Engineer: The binder covers an N-terminal stretch of its target, a peptidase inhibitor family I36 protein from Actinomycetes, along with several nearby loops.

The target sequence is: MRNRRMALGLVTSAAAAVALSSAGTAQAAPTGAADANGPSGCNNNVCVYTAYTGSGYQVWAEFDHSSVQDGHLDVWGPGLSRRSSPNGYWPAGHDTQRWSGQGDGQVCAEGWSRYGGQWHSVGLPCVTI

The starting binder is: NEELSEEELEEEEREYQAARAELEERLEEYPAMMDELVKEIKNPETAPAAEAELNALNALYMVNVRVLELVEEELAELAQ

A model of the two together, with the target as the first chain:
Amino acid sequence: MRNRRMALGLVTSAAAAVALSSAGTAQAAPTGAADANGPSGCNNNVCVYTAYTGSGYQVWAEFDHSSVQDGHLDVWGPGLSRRSSPNGYWPAGHDTQRWSGQGDGQVCAEGWSRYGGQWHSVGLPCVTI
Amino acid sequence: NEELSEEELEEEEREYQAARAELEERLEEYPAMMDELVKEIKNPETAPAAEAELNALNALYMVNVRVLELVEEELAELAQ
Repeated sequence: MRNRRMALGLVTSAAAAVALSSAGTAQAAPTGAADANGPSGCNNNVCVYTAYTGSGYQVWAEFDHSSVQDGHLDVWGPGLSRRSSPNGYWPAGHDTQRWSGQGDGQVCAEGWSRYGGQWHSVGLPCVTI
Repeated sequence: NEELSEEELEEEEREYQAARAELEERLEEYPAMMDELVKEIKNPETAPAAEAELNALNALYMVNVRVLELVEEELAELAQ
């Protein structure tokens, strides 16, 4: 069975609802790279930053020189399973939230960009903490 | 489910084309607004408000991106 009228109705309703919606709620903002006091590095269009804490480290990432129209950043490291930033438009230089980990080893980030209906890795810097 | 007439399919296609045009217009404006907000995020005095606004705009942007994808899929089916 094919129901084109149902698909049109769904699209129209979603578009109208979004156009009339108020702004979303505020969320905690990540800090900029200026606070990084640990190792950092870049690979292709992705940079990873770290800062030492009293009990471990913090990590965050950004897209380096090109904004990503539809994508996100992942990070992981010792004592920190893979974390993902929200999917969306990512201006170049906009930092993710910070995540915390503990221990010694590699801390990595990976940037993902969706285009052509597929996901593309656009960088995978790693540093040693 | 009943078959749509040729006129009904042409009208449906026009409605999706109009929706696509509206969505494309909306989506052209969001990146520039968000790029400007990143500058305010780098100023500590304006950063919390600018980050909240960026997150809200990003949520609206992404809903429109996903709706546009659905509209484009339907237009591709109608063209076959």

Analyst: It is an 80-residue, two-helix minibinder. Every structure and change in binding discussed here is computed, not measured.

Engineer: Take p.Pro48Ala/p.Val65Phe/p.Glu74Asp, all in the binder's second helix. Pro48 has no steady contact, Val65 grazes target Asp70, and Glu74 grazes target Arg4 and Ala7. Does this help or harm?

Analyst: It helps predicted binding and becomes the current lead. Phe65 rests against target Asp70 and Asp74 against Arg4. The pose shifts, and binder Glu12 and Glu15 form salt bridges with target Arg4 and Arg5. Better packing and charge pairing may contribute, but no single edit can take the credit.

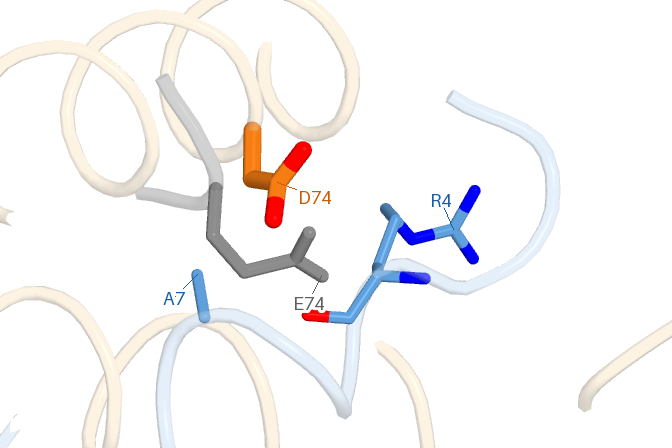
p.Glu74Asp near target Arg4 and Ala7, with the old side chain gray, the new one orange and target residues blue. In every panel, a dashed line is a polar contact in that particular model; the description keeps to bonds found in a majority of the models.

Engineer: Glu15 pairs with target Arg5, Leu54 lies against target His94, and Val63 against target Ala14. True or false: p.Glu15Ala/p.Leu54Val/p.Val63Ser would cost binding.

Analyst: True, predicted binding falls. The salt bridge disappears, and all three smaller side chains only skim the target, which probably explains the loss.

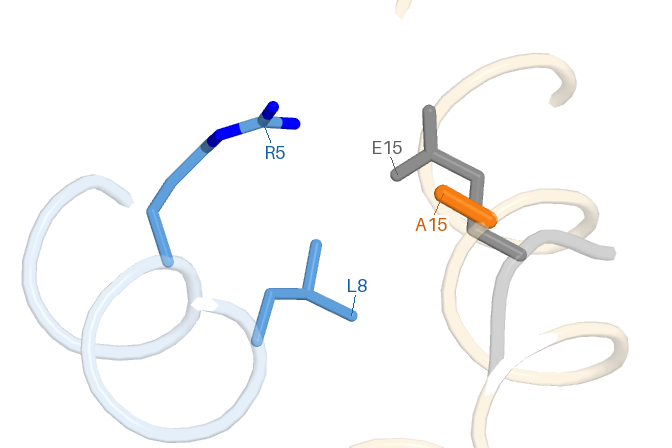
p.Glu15Ala near target Arg5 and Leu8.

Engineer: Does p.Glu22Trp/p.Glu51Trp/p.Asn55Ala improve affinity? Glu22 brushes target Val11, Glu51 hydrogen-bonds to target His94, and Asn55 has no steady partner.

Analyst: No, predicted affinity drops sharply. Trp22 meets target Val11 and Ala15, and Trp51 meets Thr96 and Gln97. But the His94 bond goes, as does binder Arg26's hold on target Val11 and Ala15. The bulky rings may displace more useful contacts.

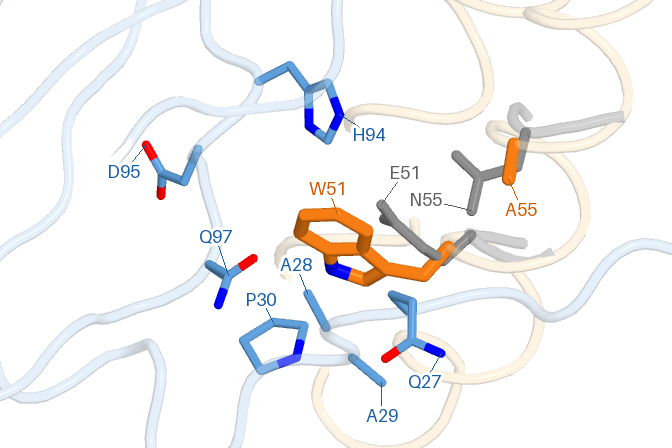
p.Glu51Trp/p.Asn55Ala near target His94, Asp95 and Gln97.

Engineer: What would you anticipate from p.Leu54Gly/p.Glu69Asp/p.Val71Pro? Leu54 contacts target His94, Glu69 pairs with target Arg114 near Asp70, and Val71 grazes target Ala7 and Val11.

Analyst: A steep predicted decline, with no reliable binding pose. Glycine and proline both tend to destabilize helices, so the second helix may suffer.

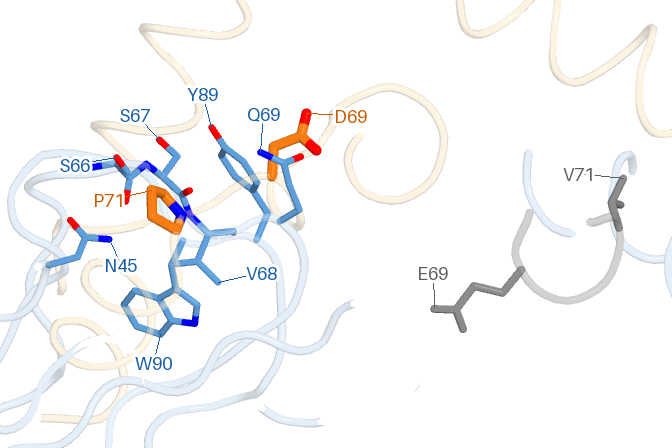
p.Glu69Asp/p.Val71Pro laid onto the earlier pose, with target Ser67, Gln69 and Tyr89.

Engineer: Can p.Glu22His/p.Asn55Glu/p.Leu78Val out-bind the current lead? Glu22 skims target Val11, Asn55 lacks a partner, and Leu78 rests on target Arg4.

Analyst: No, it ties in the predictions, so the lead stays. The contacts are much the same, and valine seems enough to cover target Arg4.

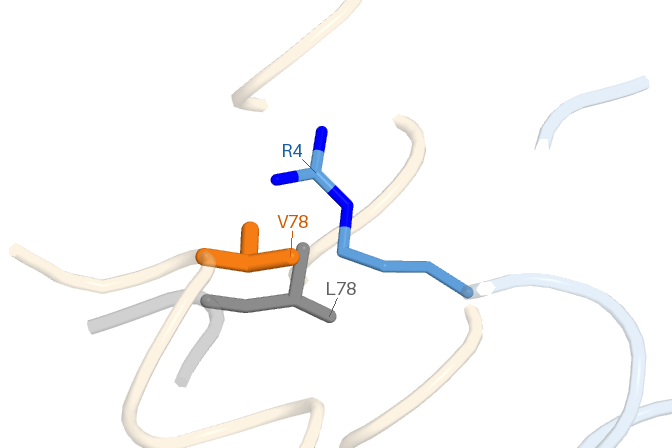
p.Leu78Val beside target Arg4.

Engineer: Leu23, Met34 and Met62 sit against target Val11, Tyr89 and Gly88, respectively. Does p.Leu23Val/p.Met34Phe/p.Met62Tyr help or harm?

Analyst: It harms predicted binding greatly, leaving no dependable pose. Rigid rings may fit poorly where flexible methionines meet the loop, though shortening Leu23 could also matter.

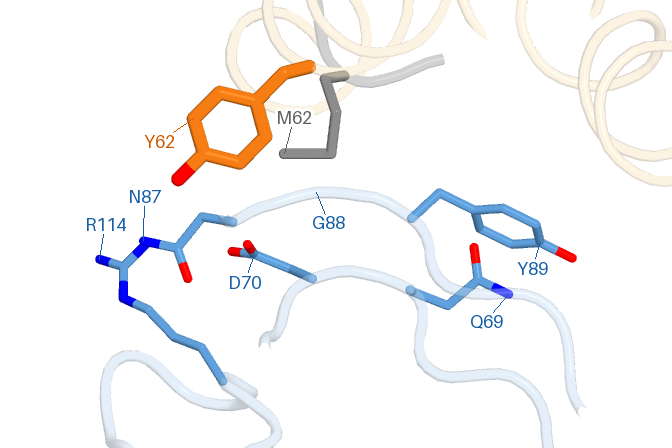
p.Met62Tyr near target Asn87, Gly88 and Tyr89.

Engineer: Glu12 pairs with target Arg4. Pro31 and Asp35 touch target Tyr89, Asp35 with a hydrogen bond. True or false: p.Glu12Asp/p.Pro31Ile/p.Asp35Asn would cost binding.

Analyst: False; predicted binding is retained, and the lead stands. Asp12 pairs with target Arg4 and Arg5, Ile31 still contacts Tyr89, and Asn35 keeps the hydrogen bond. Position 35 apparently needs no charge for that job.

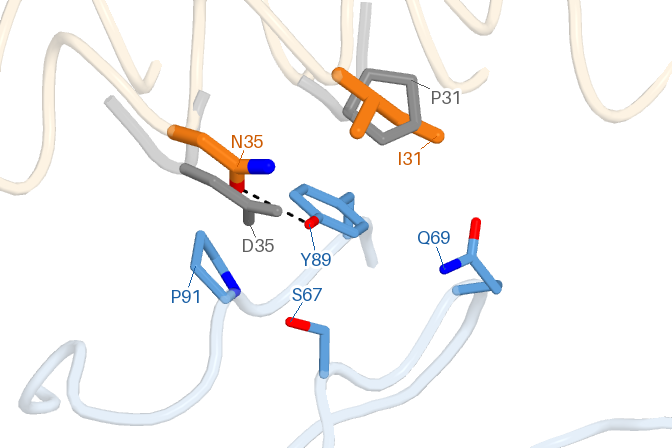
p.Pro31Ile/p.Asp35Asn around target Tyr89 and Pro91.

Engineer: Does p.Asn58Phe/p.Phe65His/p.Leu78Gln improve affinity? Asn58 lies against target Tyr89 and hydrogen-bonds to its backbone, Phe65 contacts target Asp70, and Leu78 target Arg4.

Analyst: No, computed affinity drops. Phe58 reaches target Trp90, Pro91 and His94 but cannot make that bond. His65 bonds to the target's Asn87 backbone, and Gln78 leaves Arg4. The pose shifts, and binder Glu12 and Glu15 lose their salt bridges. The new contacts seemingly fail to compensate.

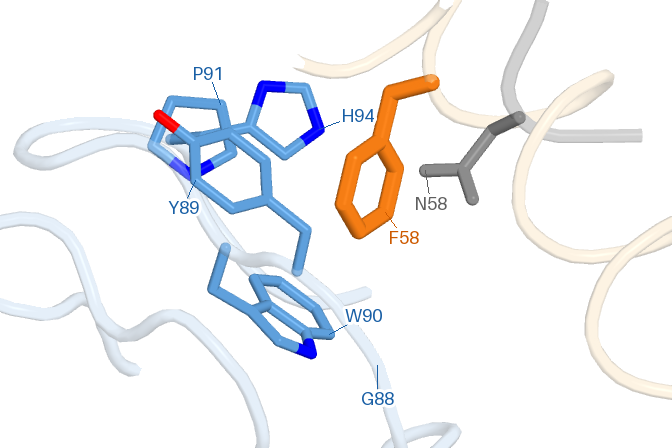
p.Asn58Phe near target Tyr89, Trp90, Pro91 and His94.

Engineer: What would you expect from p.Ile41Leu/p.Asn58Tyr/p.Met62Gln? Ile41 grazes target His94, Asn58 bonds to the target's Tyr89 backbone, and Met62 covers target Gly88.

Analyst: A large predicted decline, without a trustworthy pose. Losing the small amide at 58 is a plausible cause, but it is not isolated.

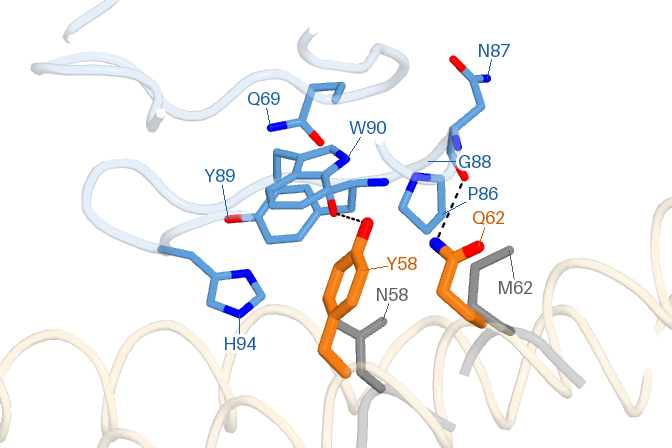
p.Asn58Tyr/p.Met62Gln near target Gly88 and Tyr89.

Engineer: Can the p.Glu15Arg/p.Ala56Ser/p.Asn58Met candidate out-bind the current lead? Glu15 pairs with target Arg5, Ala56 has no steady contact, and Asn58 holds target Tyr89.

Analyst: No, it is predicted to fall far short. Arg15 finds no partner, perhaps repelled by target Arg5. Met58 trades the backbone bond for packing on target Trp90, Pro91 and His94. The pose shifts, and binder Glu12 and Tyr16 let go of target Arg4.

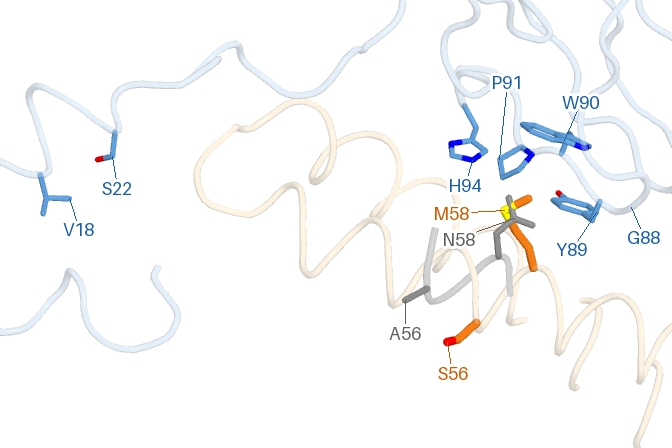
p.Ala56Ser/p.Asn58Met with target Tyr89, Trp90 and His94.

Engineer: Asp35 hydrogen-bonds to target Tyr89, while Asn55 and Ala59 lack steady contacts. Does p.Asp35Glu/p.Asn55Ser/p.Ala59Ser help or harm?

Analyst: Neither, really, by prediction, so the lead is unchanged. The longer Glu35 keeps the bond and also reaches target Ser67 and Pro91, with no evident benefit. Both serines stay unengaged.

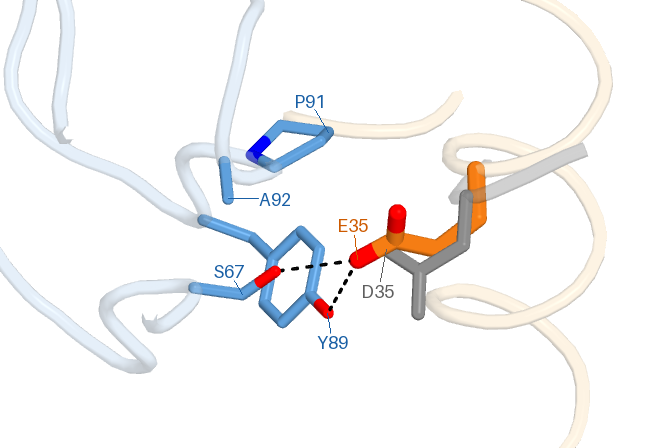
p.Asp35Glu near target Ser67, Tyr89 and Pro91.

Engineer: Pro31 rests on target Tyr89, while Ala21 and Glu53 touch nothing steadily. True or false: p.Ala21Lys/p.Pro31Arg/p.Glu53Gln would cost binding.

Analyst: False; it gains predicted binding and becomes the current lead. Arg31 spans target Gln69 and Tyr89, Gln53 brushes target Ser21, and Lys21 stays free. Binder Glu51 and Tyr61 each lose a hydrogen bond. Arginine's reach may help, since Ile31 touched only Tyr89 in a tied candidate. The three edits also make this acidic binder less negative, so the cause remains open.

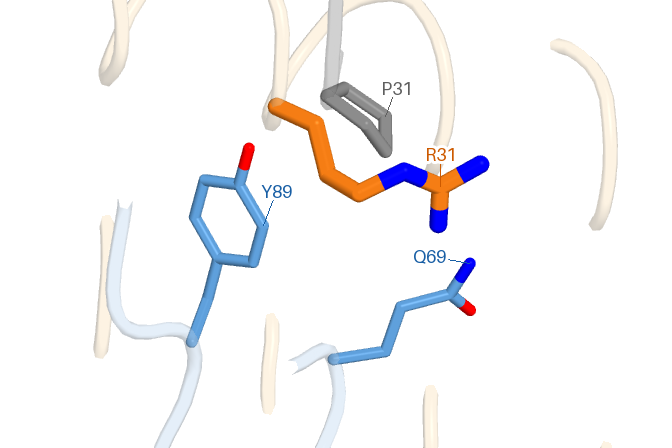
p.Pro31Arg beside target Gln69 and Tyr89.

Engineer: Does p.Leu54Tyr/p.Met62Gln/p.Arg66Gln improve affinity? Leu54 contacts target His94, Met62 covers target Gly88, and Arg66 pairs with target Asp70 near Arg114.

Analyst: No, modelled affinity drops. Tyr54 and Gln62 bond to the target backbone at Tyr89 and Asn87, but Gln66 loses the salt bridge, and binder Asn58 no longer lies against Tyr89. Those losses may outweigh the gains.

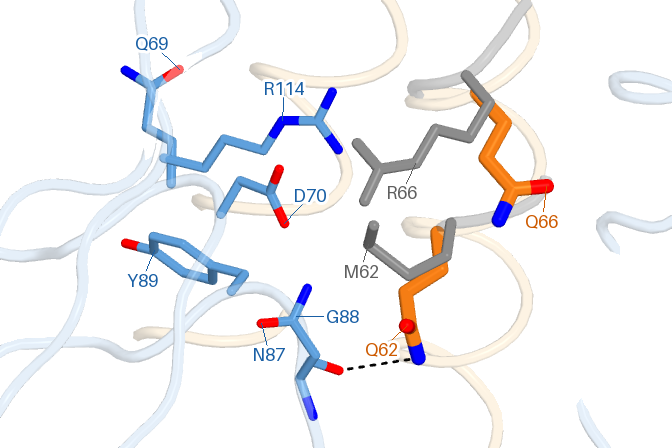
p.Met62Gln/p.Arg66Gln near target Asp70, Gly88 and Arg114.

Engineer: What would you anticipate from p.Ser5Thr/p.Asn43Asp/p.Ala52Val? None of the old residues steadily contacts the target.

Analyst: Essentially no predicted change, and the lead stays. Val52 merely brushes target Thr25, and the two loop edits remain outside the interface.

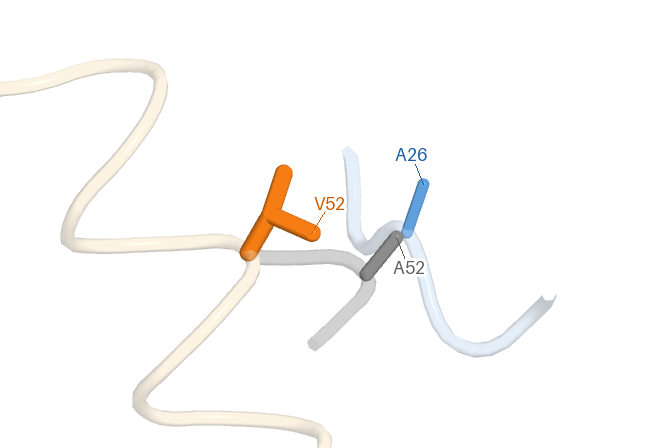
p.Ala52Val near target Ala26.

Engineer: Can p.Leu57Phe/p.Leu60Asn/p.Glu73Asp out-bind the current lead? Leu57 has no steady partner, Leu60 touches target Val18, and Glu73 pairs with target Arg2.

Analyst: No, it ties computationally and is not carried forward. Phe57 stays unengaged, and Asn60 still meets target Val18. Asp73 loses its salt bridge, while binder Glu51 regains its bond to target His94, possibly offsetting that.

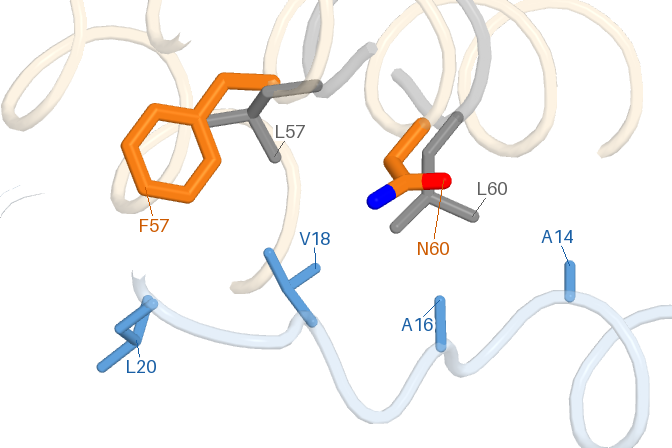
p.Leu57Phe/p.Leu60Asn near target Val18 and Leu20.

Engineer: Tyr30 has no steady contact, while Asn58 and Tyr61 flank target Tyr89, bonding to the target backbone at Tyr89 and Gln69. Does p.Tyr30Arg/p.Asn58Val/p.Tyr61Met help or harm?

Analyst: It severely harms predicted binding, and no convincing pose emerges. Neither Val58 nor Met61 can supply those side-chain hydrogen bonds, which may unseat the binder from the loops.

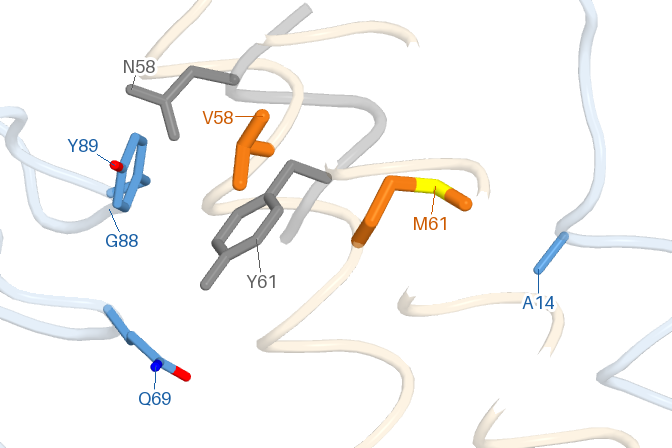
p.Asn58Val/p.Tyr61Met laid onto the earlier pose, with target Gln69 and Tyr89.

Engineer: Which design comes out best overall?

Analyst: The one combining p.Pro48Ala/p.Val65Phe/p.Glu74Asp with p.Ala21Lys/p.Pro31Arg/p.Glu53Gln. It is predicted to bind far better than the start, with a confidently modelled interface.

Its sequence is: NEELSEEELEEEEREYQAARKELEERLEEYRAMMDELVKEIKNPETAAAAEAQLNALNALYMVNFRVLELVEEDLAELAQ

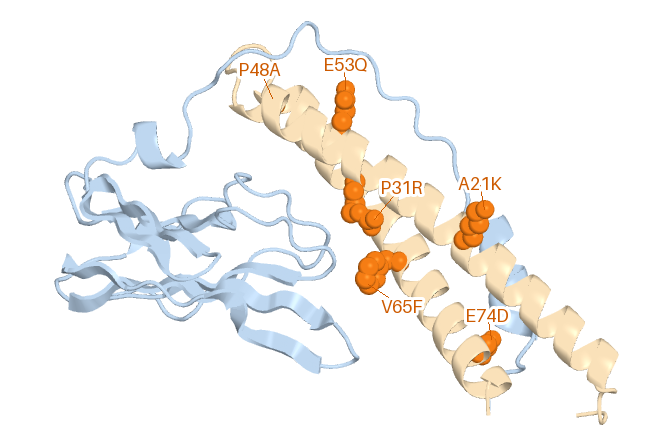
The final complex, with the target pale blue, the binder pale orange and side chains that differ from the start as orange spheres.

Engineer: What does this target want from a binder?

Analyst: The predictions favor acidic binder residues at 12, 15 and 74 facing target Arg2, Arg4 and Arg5. They favor nonpolar side chains, such as Leu23, Val63 and Val67, along the target's hydrophobic helix.

Around target Tyr89, they favor Arg31, Met34, Tyr61, a hydrogen-bonding residue at 35 and the small amide of Asn58. Nearby, Leu54 covers target His94 and Met62 covers Gly88. Phe65 and Arg66 meet target Asp70, and Glu69 pairs with Arg114.

Every candidate replacing binder Glu15, Leu54, Asn58 or Met62 fares worse, although always alongside other edits. The predictions also discourage adding glycine or proline within the helices, and trading existing hydrogen bonds or salt bridges for bulk.